# Designing a minibinder for a Streptococcus flavoprotein

The target is a flavoprotein from Streptococcus, or possibly one domain of it: MDKKNLLVLVTGSVGASNVDTYLYYIKKFYNVKVILSENSKKFISKELISYFCDKVYDEIFVEEVVPHVFLPYESDLLLILPATANVIGKIANGIADDLVTATVLNFNKKIIFCPNMNSTMWDNHIVQRNVSILKELGHIFLFESKKTYEVGLRKAIDSTCSMLQPQSLVKELIKLENIVLEEGH

The starting binder is: MSEEEGKKVRKAIAWKIVGIRASLFDIPYVLKFGEKGKVKEEVEKILKILKKNVIELIEIIRKNF

Folding the sequences together gives this model.
């Protein structure tokens, strides 16, 4: 069977520093192209990412065409890994001011978000409202949440939003393919 | 070393480093989620892959630097 086309959008959080490892696992099952945001380049180089995918895009114009138009058209799945509070907020509010957000808003299928941010941001009502907007539109959020209970304060003190382990992420992506194919009936 | 040869060496190094890192992720994953009765065999297989990648990385460094 032919591999599905997966478009991976990398945005600027600490989780971006490990995206080459995630692509190592993902590339076994998908034809992978990557879009790098400008902020993601603070965490991982374009050259390094290029070793683990078919092509990397970080410019609005390539070869007289625009990637934010043709990449969504040719892609079966779109994954934002990691997804920052910034990109979640922009997409929830229809902002398309860079290559990443323009690409997402040209994708007419369900988007898979892998959020990565500290608990203060994740627990913020404004962030959660934006997440709810995107979930209501049918988009998918994949993450790990871990609470730490501090006995002296008798309450949970941390609800970190972390990326799934690479092995678990690949399993979830494969499940989502099957769901999409079944929905085509 | 030509620019193209240098890129091939950097790519080979990057693949070995990420393969080593994947083994370091796979071991605790198998310990936590692996099929009972097969964990030892799976971890031993991962350790063989890890050892091979380390040896090959050393060889790449020795040959090119």
């Amino acid at each position: 069977m032919d591999k599905k086309n997966l478009l991976v959008l990398v945005t600027g959080s600490v989780g971006a520093s490990n995206v080459d490892t995630y692509l190592y696992y993902i590339k076994k099952f998908y034809n992978v192209k990557v879009i790098l945001s400008e902020n993601s380049k603070k965490f991982i180089s374009k050259e390094l990412i290029s070793y683990f995918c078919d092509k990397v895009y970080d410019e609005i114009f390539v070869e007289e065409v625009v990637p934010h138009v043709f990449l969504p058209y040719e892609s079966d799945l779109l994954l934002i890994l990691p997804a920052t509070a910034n990109v979640i907020g922009k997409i929830a509010n229809g902002i398309a001011d860079d290559l990443v957000t323009a690409t997402v808003l040209n994708f007419n299928k369900k988007i898979i978000f892998c959020p990565n941010m500290n608990s203060t941001m994740w627990d913020n009502h404004i962030v959660q409202r934006n997440v709810s907007i995107l979930k209501e539109l049918g988009h998918i959020f994949l993450f790990e949440s871990k609470k730490t209970y501090e006995v002296g304060l008798r309450k949970a003190i941390d609800s970190t939003c972390s990326m799934l382990q690479p092995q678990s992420l690949v399993k979830e992506l494969i499940k989502l393919e099957n769901i999409v194919l079944e929905e085509g009936h | 070393m030509s620019e193209e040869e240098g890129k091939k060496v950097r790519k080979a190094i990057a693949w070995k480093i990420v393969g080593i890192r994947a083994s370091l992720f796979d071991i605790p994953y198998v310990l936590k989620f692996g099929e009972k009765g097969k964990v030892k065999e799976e971890v031993e297989k991962i350790l063989k892959i890890l050892k091979k990648n380390v040896i090959e990385l050393i060889e790449i460094i020795r040959k090119n630097f």

All structures and binding outcomes here are computer predictions, not measurements.

## The middle of the binder's first helix

Does R21Q + A22L make the binder less effective? Yes, far less, by prediction. In the starting design, Arg21 forms a salt bridge with target Asp20 and a hydrogen bond with Thr21, while Ala22 nestles against target Tyr24 and Tyr25. Glutamine gives up the charge and leucine may crowd the tyrosines, but the mutant cannot be placed reliably enough to tell which matters.

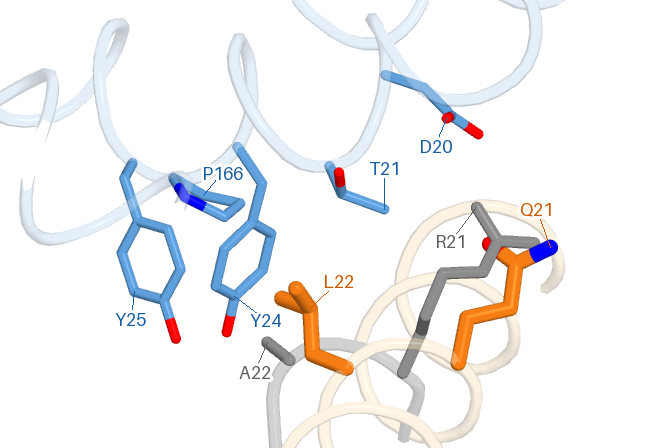
R21Q and A22L near target Asp20, Thr21, Tyr24 and Tyr25, with old side chains gray, new ones orange and target residues blue. Dashes in these pictures mark polar contacts in a single prediction; the text counts only contacts that most of the models share.

Does K11V + V18K improve the fit to the target? No, predicted binding worsens. Binder position 11 still touches target Tyr51. The new Lys18 bonds to target Asp20 and Thr21, but the binder's Arg21 loses those same bonds. The lysine seems merely to take over its neighbor's partners, while putting a charge where valine suited the target's Tyr24 and Phe52 rings.

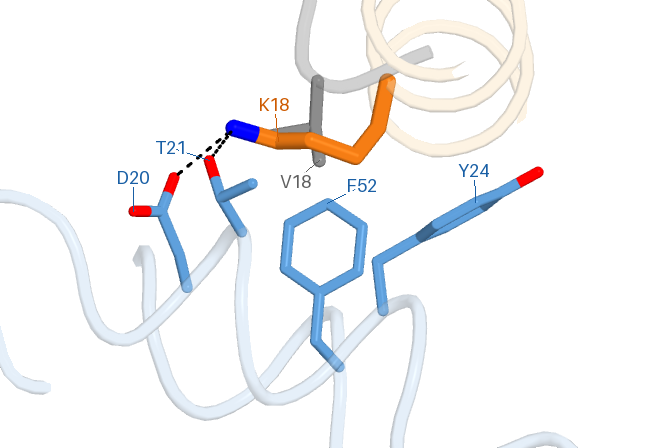
V18K beside target Asp20, Thr21, Tyr24 and Phe52.

What does D26S + Y29M mean for binding? A large predicted reduction. The binder's Asp26 normally hydrogen-bonds to target Tyr25 and Gln167, and its Tyr29 to Ser168 and Lys171. Serine has less reach and methionine lacks a hydroxyl, so this network may unravel, although no dependable bound structure emerges to show it.

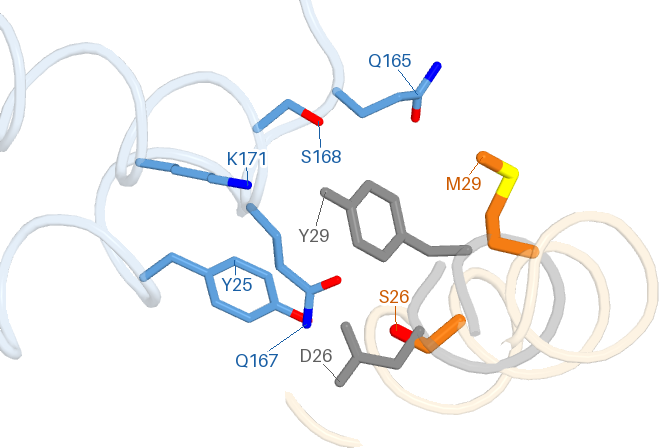
D26S and Y29M near target Tyr25, Gln167, Ser168 and Lys171.

Is R10K + D26E likely to strengthen binding? No, it probably weakens it greatly. Both replacements conserve charge, yet the binder's Lys10 rests on target Tyr51 instead of pairing with Glu47 as arginine does. Its Glu26 keeps the hydrogen bond to target Tyr25 but misses Gln167. Side-chain length and shape appear to matter as well as charge.

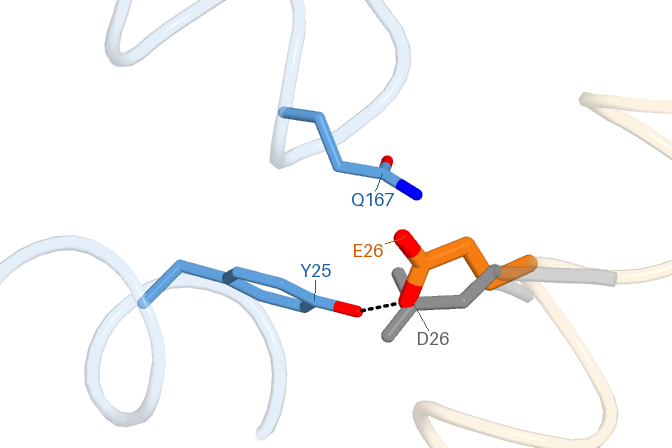
D26E beside target Tyr25 and Gln167.

Does G19L + R21K make the binder less effective? No, it is predicted to be more effective. The binder's Gly19 only grazes target Tyr24, whereas leucine lays a hydrophobic side chain against the ring and generally suits a helix better. Lys21 keeps the salt bridge to target Asp20 and switches its hydrogen bond from Thr21 to Asn18. Either change could explain the gain, and both carry forward in the best design so far.

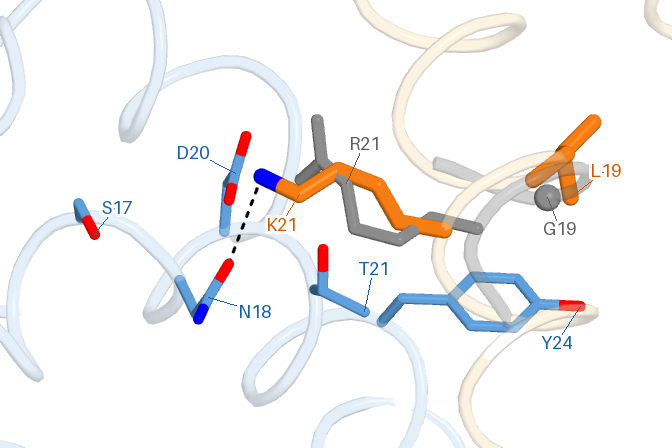
G19L and R21K near target Asn18, Asp20, Thr21 and Tyr24.

## Aromatic contacts and their neighbors

Does V9I + W15F + F33N improve the fit? No, modelled binding worsens against the best design so far. Binder positions 9 and 33 make no lasting target contact before or after. Trp15 spans target Tyr24 and Phe52, while the smaller phenylalanine touches Tyr51 and Phe52. Leaving Tyr24 is a plausible cost, though the other replacements could affect the binder's own fold.

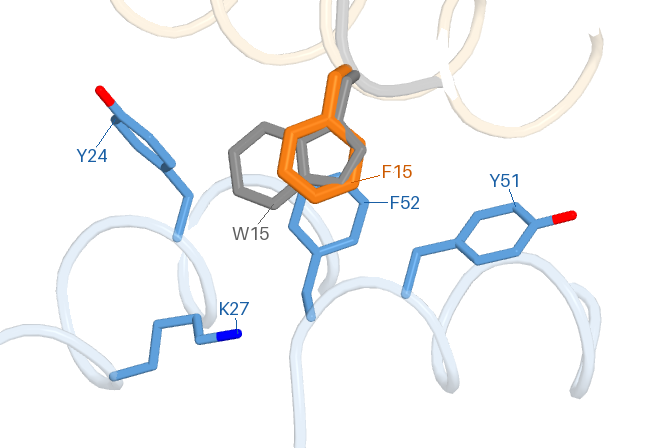
W15F among target Tyr24, Lys27, Tyr51 and Phe52.

How does F25L + Y29F affect binding? The prediction is essentially unaltered. The binder's Leu25 retains contact with target Pro166 and a backbone hydrogen bond to Gln167, but gives up Thr21 and Gln165. Its Phe29 still lies against Gln167, without tyrosine's bond to Lys171. Elsewhere, binder Trp15 regains a hydrogen bond to the target's Tyr51 backbone. Hydrophobic substitutes seem tolerable here, but the pair is not kept.

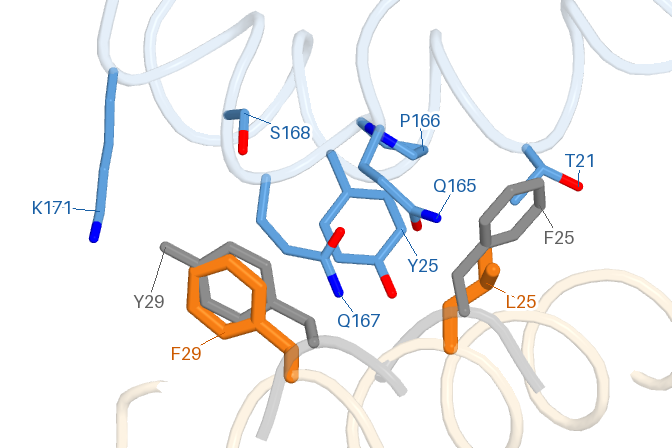
F25L and Y29F near target Thr21, Pro166, Gln167 and Lys171.

Is K21E + F25S likely to strengthen binding? No, it probably weakens it severely. Glutamate puts a negative charge where the binder's Lys21 pairs with target Asp20, and serine removes the ring covering target Thr21, Gln165 and Pro166. Repulsion and lost packing are both reasonable guesses, since this mutant has no trustworthy docked position.

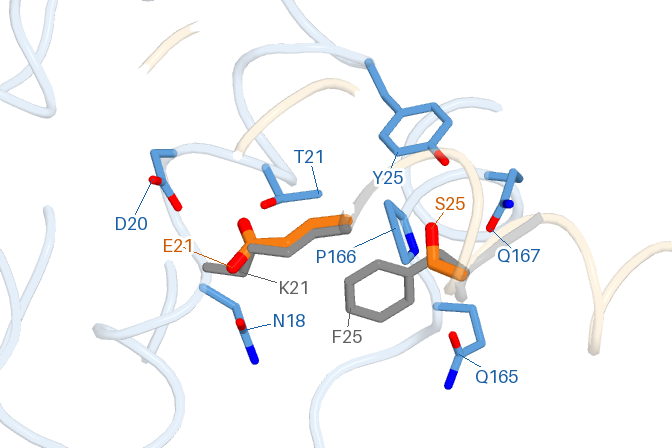
K21E and F25S, overlaid on the earlier design's pose, near target Asp20, Thr21 and Pro166.

Does A14L + F25L make the binder less effective? Yes, the model finds it far less effective. Leu14 adds target Leu48 to alanine's contact with Tyr51, but the binder's Val18 loses target Thr21, as does position 25. Because F25L was tolerated alongside Y29F, suspicion falls on Leu14, whose bulk may nudge the helix out of place.

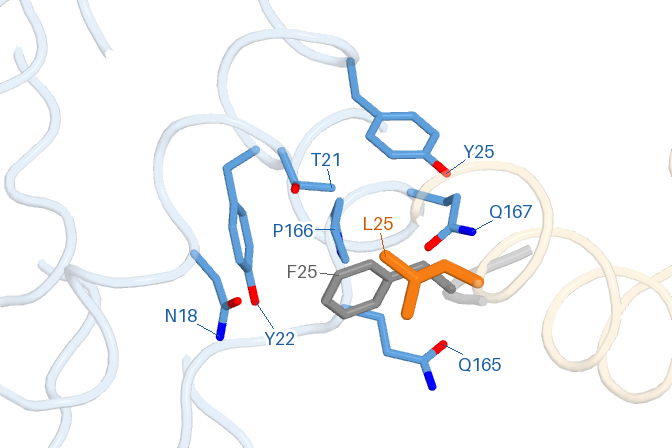
F25L near target Thr21, Gln165, Pro166 and Gln167.

Does K11P + D26E improve the fit? No, predicted binding worsens sharply. The binder's Pro11 still touches target Tyr51, but proline tends to disrupt helices. Glu26 again misses target Gln167. Both mutants carrying it fare badly, which suggests that the shorter aspartate fits better, though D26E is never tested alone.

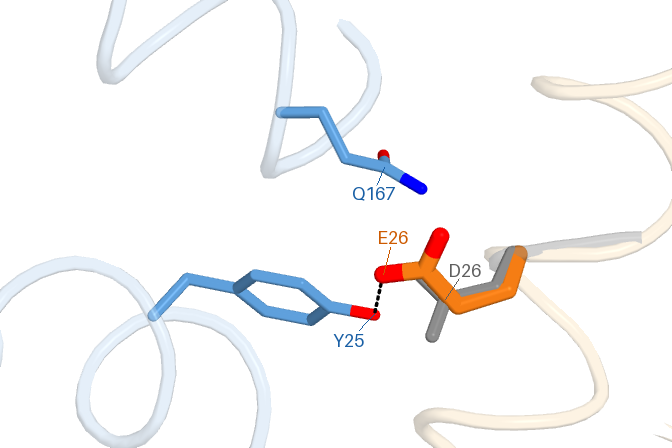
D26E next to target Tyr25 and Gln167.

## The ends of the interface and the second helix

What does P28D + K32E + F33H mean for binding? Enhanced binding is predicted. None of the three old binder residues holds a steady contact with the target. Now Glu32 and His33 both hydrogen-bond to Gln165, in a target loop, and Asp28 brushes it. Removing a proline may also steady the helix. The gain comes despite Glu32 lying near the like-charged target Glu144, and all three replacements enter the best design so far.

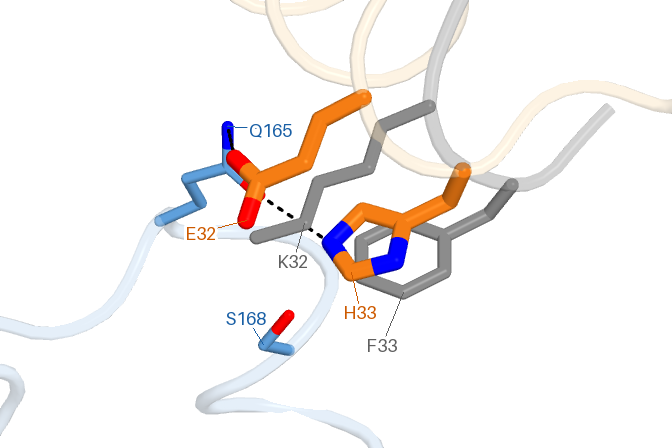
K32E and F33H near target Gln165 and Ser168.

Is A22I + D28Q + Y29T likely to strengthen binding? No, a large loss is expected. Ile22 still touches target Tyr24 and Tyr25, but the backbone hydrogen bond from this position to Tyr25 disappears, as does that of binder Asp26. Thr29 abandons target Gln165, Gln167 and Lys171, and Gln28 makes no steady contact. Branched isoleucine may hold the helix away just as the short threonine loses its grip.

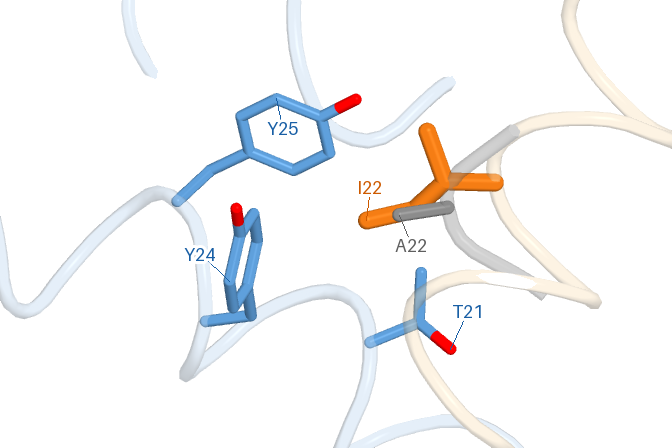
A22I beside target Thr21, Tyr24 and Tyr25.

Does A14Y + H33A make the binder less effective? Yes, less effective in the prediction. The binder's Tyr14 reaches target Leu48 as well as Tyr51, while Ala33 cannot make histidine's hydrogen bond to target Gln165. That missing bond may be the cost, but this is also the second time added bulk at position 14 accompanies a decline.

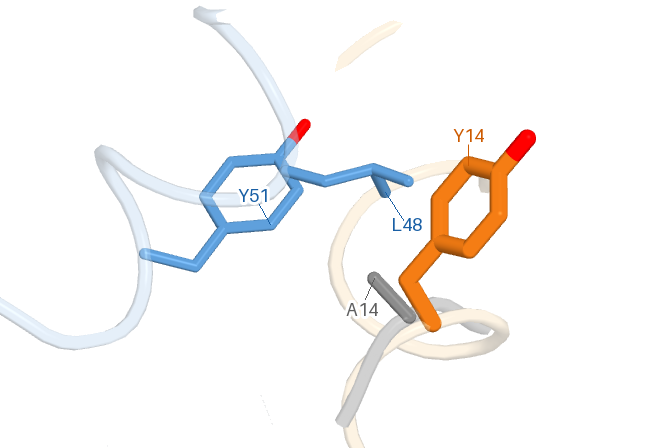
A14Y beside target Leu48 and Tyr51.

Does K40P + E56S + E59D improve the fit? No, computed binding is about unchanged. All three positions lie on the binder's second helix and have no persistent target contact in either form. Binder Glu32 no longer sits close to target Glu144, but this brings no clear benefit, and the replacements are dropped.

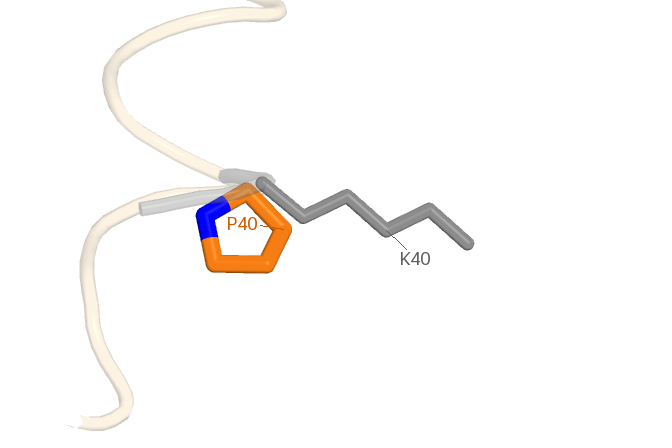
K40P, with no target residue close enough to be drawn.

How does K11F + F25Y affect binding? Predicted binding is reduced. The binder's Phe11 touches target Tyr51, just as lysine does, and gains no new partner. Its Tyr25 keeps target Thr21, Pro166 and the backbone bond to Gln167 but loses Asn18. These small shifts do not clearly explain the decline.

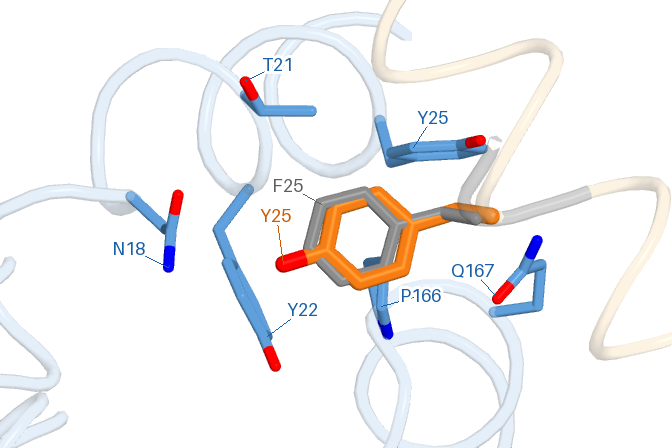
F25Y near target Asn18, Thr21, Pro166 and Gln167.

## What the target wants

The best design overall carries G19L + R21K + P28D + K32E + F33H. It is predicted to bind far better than the starting design, with a confidently modelled interface.

Its sequence is: MSEEEGKKVRKAIAWKIVLIKASLFDIDYVLEHGEKGKVKEEVEKILKILKKNVIELIEIIRKNF

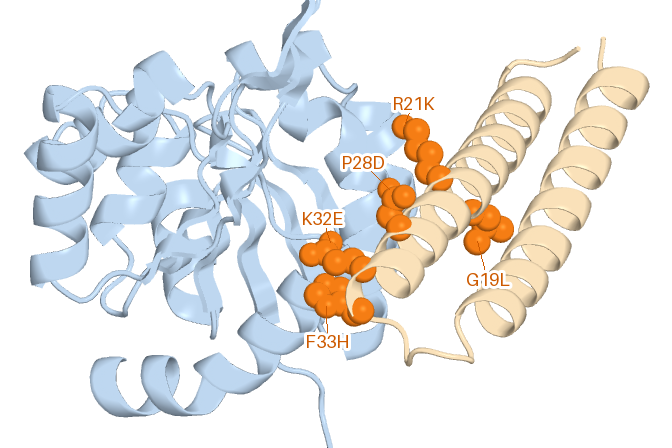
The final complex, with the target pale blue, the binder pale orange and side chains that differ from the start as orange spheres.

The predictions favor one binder helix with a hydrophobic center and polar ends, though every inference comes from replacements made in groups. At the center, binder Trp15, Val18 and Leu19 cover target Tyr24, the first two also meeting Phe52. Alanine suits binder positions 14 and 22, close against the target's tyrosines. Position 25 favors a hydrophobic side chain, phenylalanine or perhaps leucine, against target Pro166.

Among the binder's polar residues, the predictions favor Arg10 opposite target Glu47 and a short Asp26 linking target Tyr25 and Gln167. Position 29 suits an aromatic ring on Gln167, and positions 32 and 33 suit hydrogen-bonding partners for target Gln165. A positive residue is favored at position 21, near target Asp20, although Lys21 keeps only its packing against Thr21 in the final model.

The changes to avoid in the binder, on these predictions, are bulk at 14 or 22, a charge at 18, a neutral or acidic residue at 21, glutamate at 26, small polar residues at 25 or 29, and proline at 11.